The target is prefoldin subunit 6 from Basidiomycota.

Target sequence: MASLEAQYQAGTAEYSKLQADYSKAVAHRQRLDAQQSESQAVQKEFATLTPDNSVYKLVGPVLLKQDPTEAKANVEKRLQFINSEIERVEGNLKELDANLDKKKMDLVYIQTQLKQKQETQQQLLTGGGAEVKSKSSAVAV

Starting nanobody (VHH), numbered sequentially along the chain: QLQLVESGGGLVQAGGSMRLSCAASRNIFGLAAGWHRQAPGKQRELVAKIDGGIISYADSVKGRFTISRDNTKNTVYLQMNSLKVEDTAVYYCAARYSRESDTYWGQGTQVTVSS

Here is the predicted structure of the unmutated complex.
Amino acid sequence: MASLEAQYQAGTAEYSKLQADYSKAVAHRQRLDAQQSESQAVQKEFATLTPDNSVYKLVGPVLLKQDPTEAKANVEKRLQFINSEIERVEGNLKELDANLDKKKMDLVYIQTQLKQKQETQQQLLTGGGAEVKSKSSAVAV
Amino acid sequence: QLQLVESGGGLVQAGGSMRLSCAASRNIFGLAAGWHRQAPGKQRELVAKIDGGIISYADSVKGRFTISRDNTKNTVYLQMNSLKVEDTAVYYCAARYSRESDTYWGQGTQVTVSS
């Protein structure tokens, strides 16, 4: 059976890992936002093309002429993929946020138990006399 | 990148009402969103916030201001009633991931309350 001090230390390590995972997911979401904006700008440009305009793709040092209809379809497929990835990362962020809330509540509980242990030990040493407080602090009443 | 654009500000007489809107360039469902204001010569202060299902207000605006959001329009609203001269400020829309310190800000909209 782990001590309250050991449980608190393990819990803070787990909280730190969850926070790191959350920050990684935020960075991933921000990169997807940039990818989406880039692809939407390309899609907007394709919407302005006339039959007289040409589309080229750079492949290594060479420009290759592209079928405008196929180029538009490829941008649409890329946006669909980006949007599905955004949904997955937002779901992961939601789960991480809930897990961080749970772990924080667990740590607050353990911290409260540690404070009560300390106050009980202090009362045994001094013969009691703790002041009563009304808020979430340790209270003798 | 996420962009926030405020609208709906202007001149209003004391006791009047005004509704501010904040349009986001994308879905901000997973972000905390809110309104801050800055009066001339003062520091920017939080006015109202939605974080998940929790709404909070500054004491100076409780009962007079209402924050809401429409996730289908990516828009956050601030309904301001019973306006006072003290409410005169530039109002900023803000959004942030709840666990991050970096905040996305709009450029602000001026609200002027005349007596």
């Amino acid at each position: 059976m782990a001590s309250l001090e050991a449980q608190y230390q393990a819990g803070t390590a787990e909280y730190s890992k969850l926070q790191a995972d959350y920050s990684k997911a935020v960075a991933h979401r921000q990169r997807l936002d940039a990818q989406q904006s880039e692809s939407q700008a390309v899609q907007k440009e394709f919407a302005t093309l006339t039959p007289d305009n040409s589309v080229y793709k750079l492949v290594g040092p060479v420009l290759l002429k592209q079928d405008p209809t196929e180029a538009k379809a490829n941008v649409e497929k890329r946006l669909q993929f980006i949007n599905s990835e955004i949904e997955r990362v937002e779901g992961n962020l939601k789960e991480l946020d809930a897990n961080l809330d749970k772990k924080k509540m667990d740590l607050v509980y353990i911290q409260t138990q540690l404070k009560q242990k300390q106050e009980t030990q202090q009362q045994l040493l001094t013969g009691g006399g703790a002041e009563v407080k009304s808020k979430s602090s340790a209270v003798a009443v | 990148q996420l962009q926030l654009v405020e609208s709906g500000g202007g001149l209003v007489q004391a006791g009047g009402s005004m509704r501010l809107s904040c349009a986001a360039s994308r879905n901000i469902f997973g972000l905390a969103a809110g309104w801050h204001r800055q009066a001339p010569g003062k520091q920017r202060e939080l006015v109202a916030k939605i974080d998940g299902g929790i709404i909070s207000y500054a004491d100076s605006v409780k009962g007079r201001f209402t924050i809401s959001r429409d996730n289908t329009k990516n828009t956050v609203y601030l309904q301001m009633n019973s306006l006072k001269v003290e409410d005169t400020a530039v109002y900023y829309c803000a959004a942030r991931y709840s666990r991050e310190s970096d905040t996305y800000w709009g450029q602000g909209t001026q609200v002027t309350v005349s007596s």

All structures and effects on binding described here are computed rather than measured, and are best read as plausible estimates.

## Design 1: Glu100→Leu

The mutation Glu100→Leu, in the binder's CDR3 loop, is expected to reduce affinity relative to the starting design. The glutamate forms a hydrogen bond with target Ser23 and rests against target Val26. With leucine, the binder has no reliably predicted position. Leucine could suit the nonpolar valine, but its side chain cannot hydrogen-bond to the serine, which may explain the loss.

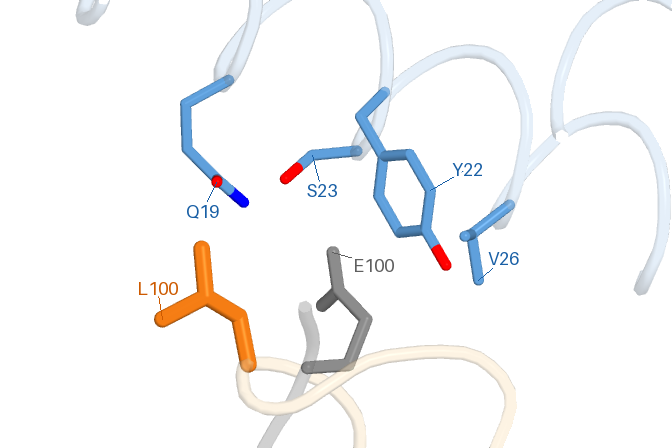
Glu100→Leu is overlaid on the earlier pose, with the old side chain gray, the new one orange, and target Gln19, Tyr22, Ser23 and Val26 blue. Throughout, dashed lines are the polar contacts of just the one model drawn; the text follows the consensus of the predictions, so the two can differ.

## Design 2: Tyr97→Ser

Predicted affinity decreases with Tyr97→Ser in CDR3. The binder's tyrosine lies against a largely nonpolar patch formed by target Tyr22, Val26 and Leu93. The serine variant cannot be placed with confidence, and so small a side chain probably leaves that patch uncovered.

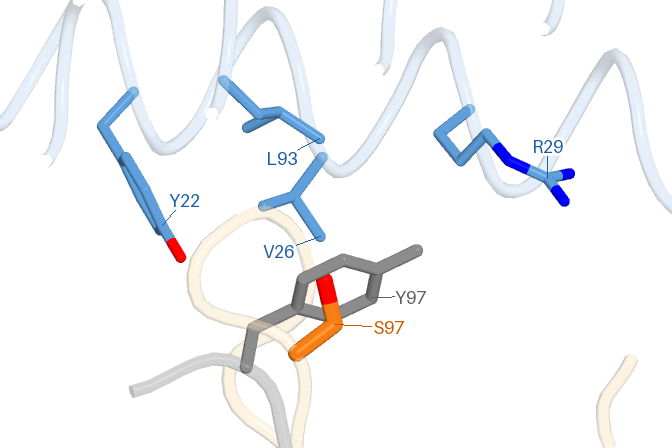
Tyr97→Ser is overlaid on the earlier pose beside target Tyr22, Val26 and Leu93.

## Design 3: Ser98→Ile

Ser98→Ile, at the next CDR3 position, comes out behind in the prediction. Serine only grazes target Tyr22 and Asp97, so lost contacts hardly explain the result. The variant's binding geometry is uncertain, but a branched, nonpolar side chain may be a poor neighbor for the charged aspartate.

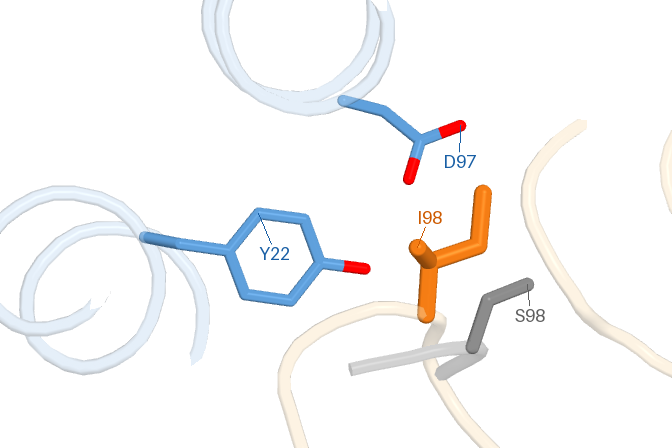
Ser98→Ile is superimposed on the earlier pose near target Tyr22 and Asp97.

## Design 4: Arg99→Tyr

The CDR3 mutation Arg99→Tyr is predicted to be damaging. Arginine forms salt bridges with target Asp97 and Asp101 and packs against target Tyr22 and Leu100. It also makes hydrogen bonds involving backbone atoms with target Gln19 and Asp97. Tyrosine, which yields no dependable model of the complex, offers a packing surface but lacks the charge to pair with the aspartates.

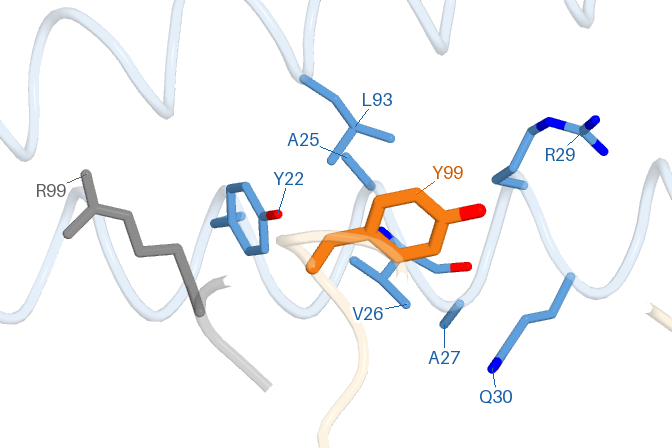
Arg99→Tyr is overlaid on the earlier pose with target Tyr22, Val26, Arg29 and Leu93.

## Design 5: Arg26→Trp

Computed binding goes down with Arg26→Trp in the binder's CDR1 loop. Arginine lies against target Arg29 and Asp33, forming a salt bridge with the latter. Tryptophan leaves the binder's placement in doubt. Any relief from repulsion by target Arg29 seems to be outweighed by the lost salt bridge or the bulk of the ring.

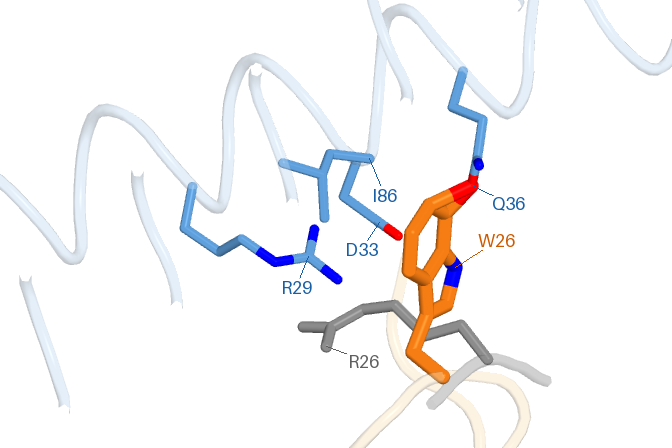
Arg26→Trp is shown with target Arg29, Asp33, Gln36 and Ile86.

## Design 6: Arg99→His

Arg99→His in the binder is expected to reduce affinity, and no clear binding mode emerges. Histidine is shorter than arginine and mostly uncharged at neutral pH, so it is unlikely to keep the salt bridges to target Asp97 and Asp101.

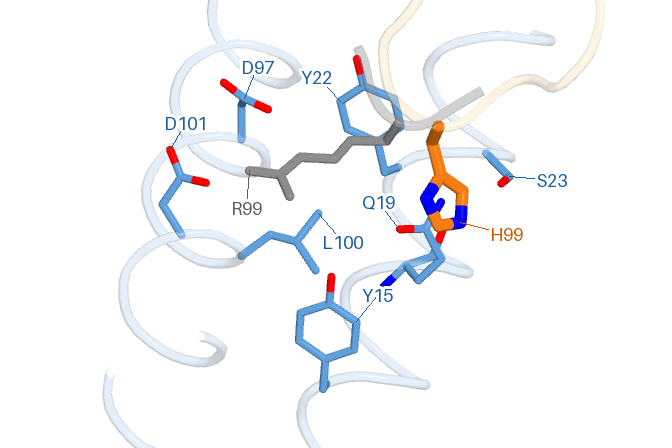
Arg99→His is superimposed on the earlier pose near target Tyr22, Asp97 and Asp101.

## Design 7: Tyr97→Phe

With the binder mutation Tyr97→Phe, predicted affinity decreases. Phenylalanine retains the ring that meets target Tyr22, Val26 and Leu93, yet the modelled complex becomes unreliable. The missing hydroxyl appears to matter, although the contacts do not show why.

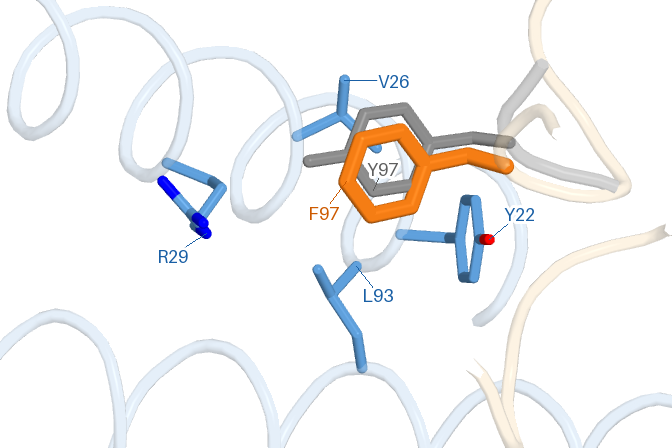
Tyr97→Phe is shown with target Tyr22, Val26, Arg29 and Leu93.

## Design 8: Arg99→Asn

Arg99→Asn in CDR3 comes out behind in the prediction, leaving the starting sequence as the best design so far. The new contacts cannot be assigned with confidence. Asparagine can form hydrogen bonds, but it probably lacks both the reach to pack against target Leu100 and the charge that suits the nearby aspartates.

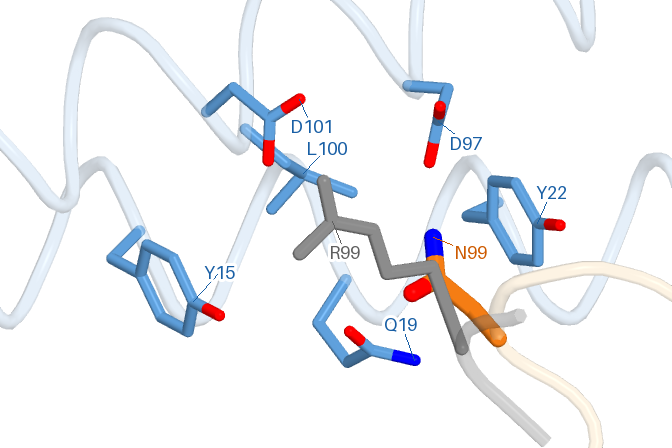
Arg99→Asn is overlaid on the earlier pose beside target Asp97, Leu100 and Asp101.

## Design 9: Ser98→Arg

The CDR3 mutation Ser98→Arg is expected to enhance affinity greatly. Where serine makes only glancing contact, arginine forms salt bridges with target Asp97 and Asp101, along with a backbone hydrogen bond to target Tyr22. Binder Tyr97 loses its contact with target Leu93, apparently an affordable cost.

Binder Arg98 and Arg99 now engage the same acidic patch. The contrast with isoleucine suggests that the benefit comes from charge and reach rather than bulk alone. This becomes the best design so far, and Arg98 is carried forward.

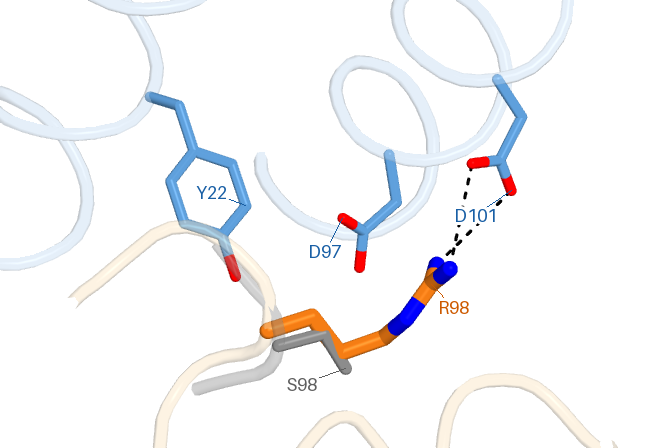
Ser98→Arg is shown with target Tyr22, Asp97 and Asp101.

## Design 10: Arg99→Lys

When Arg99→Lys is added to the Arg98 binder, computed binding goes down sharply. Lysine preserves the positive charge facing target Asp97 and Asp101, but gives no trustworthy pose. Charge alone therefore seems insufficient. Arginine's flat guanidinium group can donate hydrogen bonds over a broader span, which may let it engage the aspartates and the target backbone together.

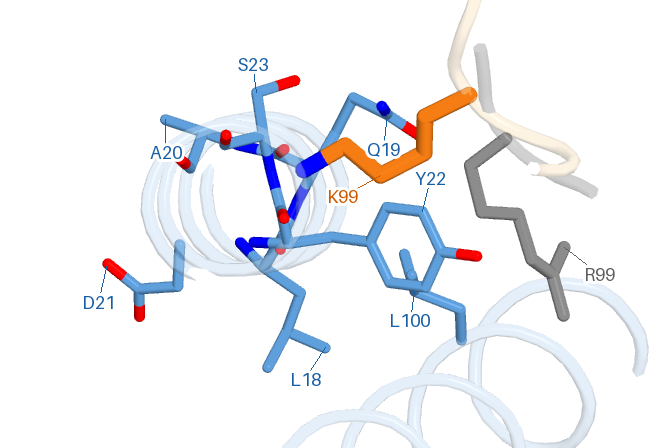
Arg99→Lys is superimposed on the earlier pose near target Gln19, Tyr22 and Leu100.

## Design 11: Arg99→Met

Arg99→Met is predicted to be highly damaging to the best design so far, and the binder's position becomes uncertain. Methionine might imitate arginine's packing against target Tyr22 and Leu100, but it cannot form salt bridges. The neighboring binder Arg98 apparently does not compensate.

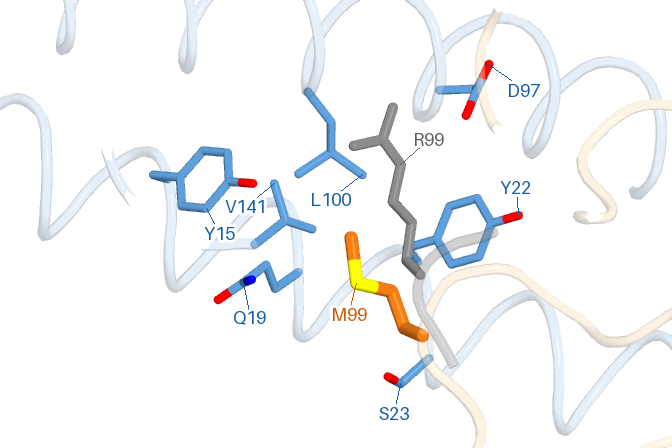
Arg99→Met is shown with target Gln19, Tyr22, Asp97 and Leu100.

## Design 12: Glu100→Ser

Predicted affinity decreases steeply with Glu100→Ser in CDR3. In the best design so far, glutamate hydrogen-bonds to target Ser23 and packs against both that residue and target Val26. Serine merely brushes the valine, probably because it is too short to span the gap. Binder Tyr97 regains its contact with target Leu93, but this does not offset the loss.

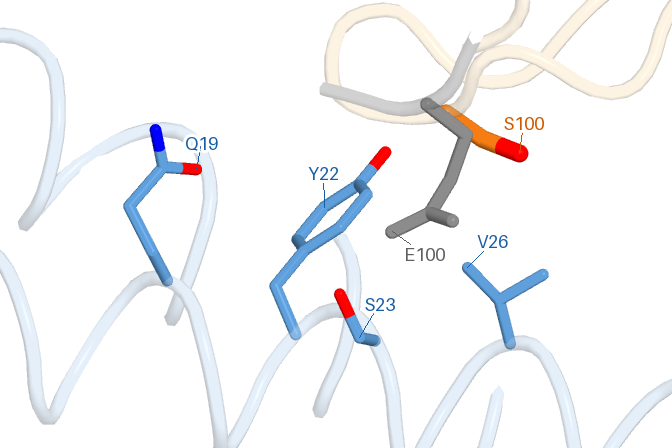
Glu100→Ser is shown with target Gln19, Tyr22, Ser23 and Val26.

## Design 13: Arg99→His

Arg99→His, now in the binder carrying Arg98, comes out far behind in the prediction. As in design 6, the complex cannot be modelled reliably. Even with another arginine available to the acidic patch, histidine seems unable to replace the salt bridges and packing of binder Arg99.

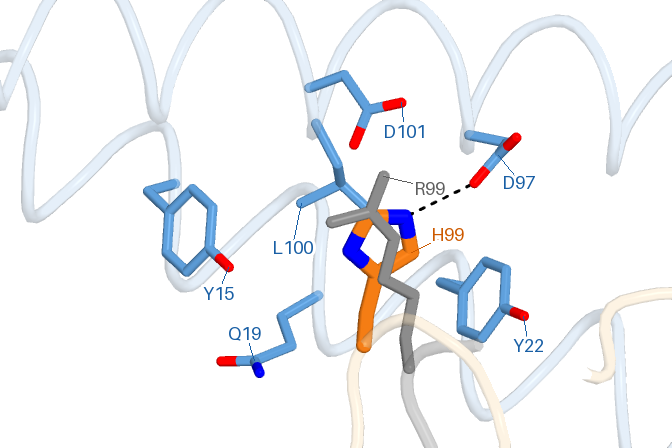
Arg99→His is shown with target Tyr22, Asp97, Leu100 and Asp101.

## Design 14: Tyr97→Gln

The binder mutation Tyr97→Gln is expected to reduce affinity substantially. In the best design so far, the ring sits against target Tyr22 and Val26, whereas glutamine gives no well-defined arrangement. Taken with serine and phenylalanine, this suggests that neither polarity nor an aromatic ring is enough alone.

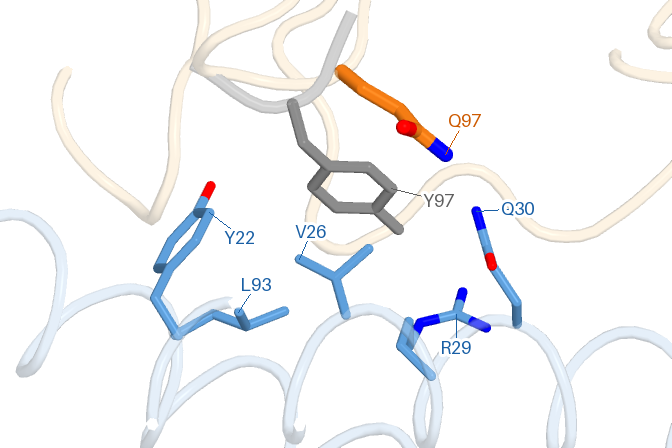
Tyr97→Gln is shown with target Tyr22, Val26 and Leu93.

## Design 15: Glu100→His

Computed binding goes far down with Glu100→His in CDR3, and the variant's contacts are uncertain. Histidine can form hydrogen bonds, but its ring may not reproduce glutamate's fit against target Ser23 and Val26. Like leucine and serine, it also removes a negative charge, so the effects of shape and charge cannot be separated.

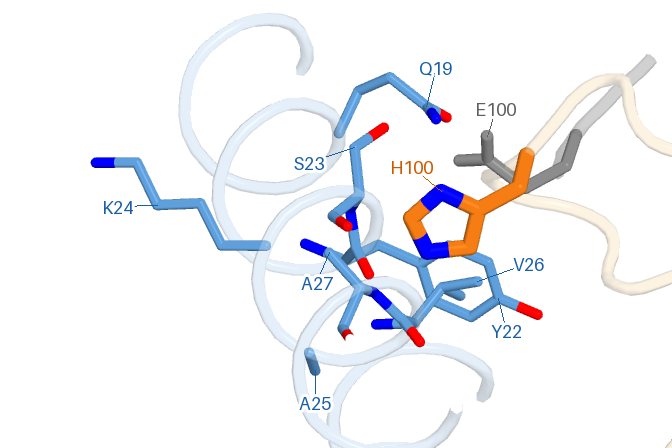
Glu100→His is overlaid on the earlier pose beside target Tyr22, Ser23 and Val26.

## Design 16: Gly30→Tyr

Predicted affinity increases with Gly30→Tyr in CDR1. Glycine, which has no side chain, makes only marginal contact with target Asp97. Tyrosine packs against target Glu90, Leu93 and Lys94 and hydrogen-bonds to target Arg29 and Glu90. Its ring plausibly suits the leucine and the nonpolar stems of the charged residues, while its hydroxyl suits their polar ends.

Elsewhere, binder Asn27 gains a hydrogen bond to target Glu90, and binder Tyr97 again meets target Leu93. Tyr30 is carried forward with Arg98 in the new best design so far.

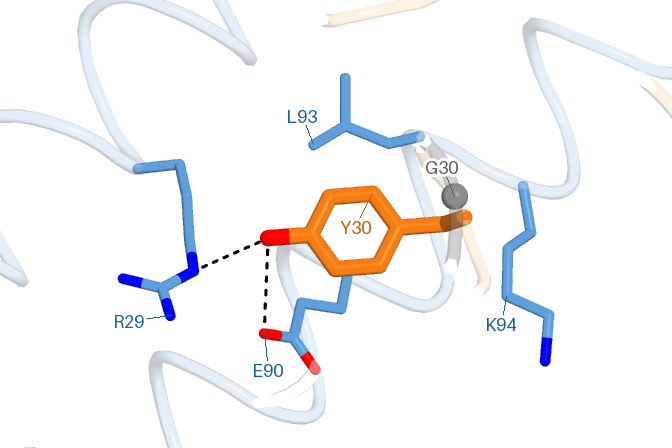
Gly30→Tyr is shown with target Arg29, Glu90, Leu93 and Lys94.

## Design 17: Arg99→Met

In the binder carrying Tyr30 and Arg98, Arg99→Met is predicted to be severely damaging. Methionine lies against target Gln19 and Leu100, but arginine's salt bridges, hydrogen bonds and packing against target Tyr22 disappear.

The changes extend across the interface. Binder Tyr30 loses its hydrogen bond to target Arg29 and its packing against target Lys94, and binder Tyr97 parts from target Leu93. In exchange, binder Phe29 meets target Lys94, and binder Arg98 hydrogen-bonds to the backbone of target Asp97. These shifts suggest that Arg99 also helps to position both loops.

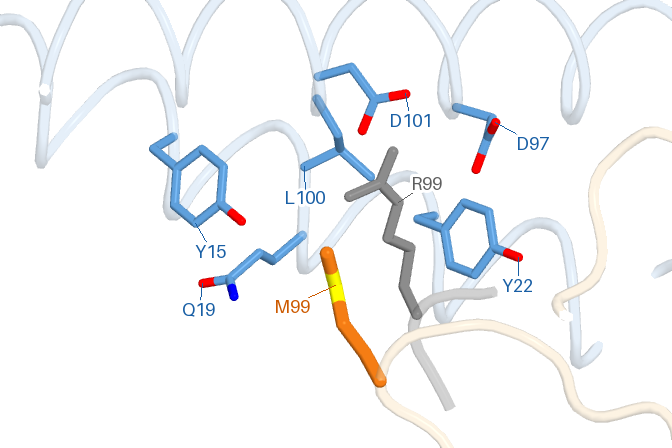
Arg99→Met is shown with target Gln19, Tyr22, Asp97, Leu100 and Asp101.

## What the predictions favor

The best design overall is design 16, Gly30→Tyr/Ser98→Arg, which comes out far ahead of the starting design in the prediction.

Its sequence is: QLQLVESGGGLVQAGGSMRLSCAASRNIFYLAAGWHRQAPGKQRELVAKIDGGIISYADSVKGRFTISRDNTKNTVYLQMNSLKVEDTAVYYCAARYRRESDTYWGQGTQVTVSS

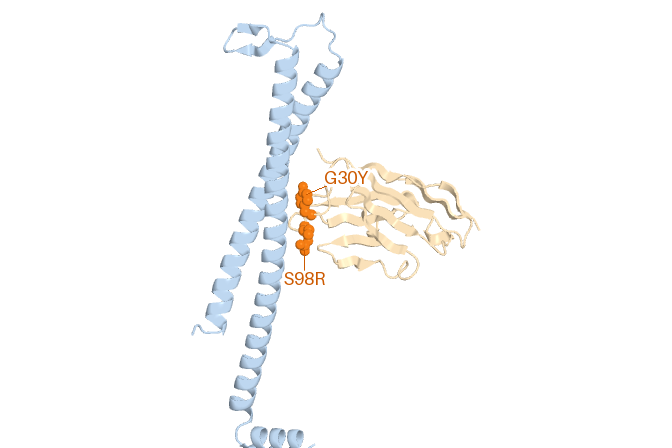
The whole complex is shown with the target pale blue, the binder pale orange, and the side chains from Gly30→Tyr/Ser98→Arg as orange spheres.

On this helical target surface, the predictions favor arginine at binder positions 98 and 99, facing target Asp97 and Asp101. Beside them, they favor tyrosine at binder position 97 to cover target Tyr22, Val26 and Leu93, and glutamate at binder position 100 to reach target Ser23. In CDR1, the preferred residues are Arg26, paired with target Asp33, and Tyr30, which combines packing and hydrogen bonding around target Glu90. Binder Asn27 and Tyr104 hydrogen-bond to target Glu90 and Gln30, respectively, although no mutation tests their importance.

The changes to avoid are those that trade these charged or polar contacts for nonpolar bulk, or shorten a side chain that already reaches its partner. Even the conservative binder mutations Arg99→Lys and Tyr97→Phe lower predicted affinity. Both predicted gains instead come from giving a small residue with little contact a larger side chain whose chemistry matches the nearby target surface.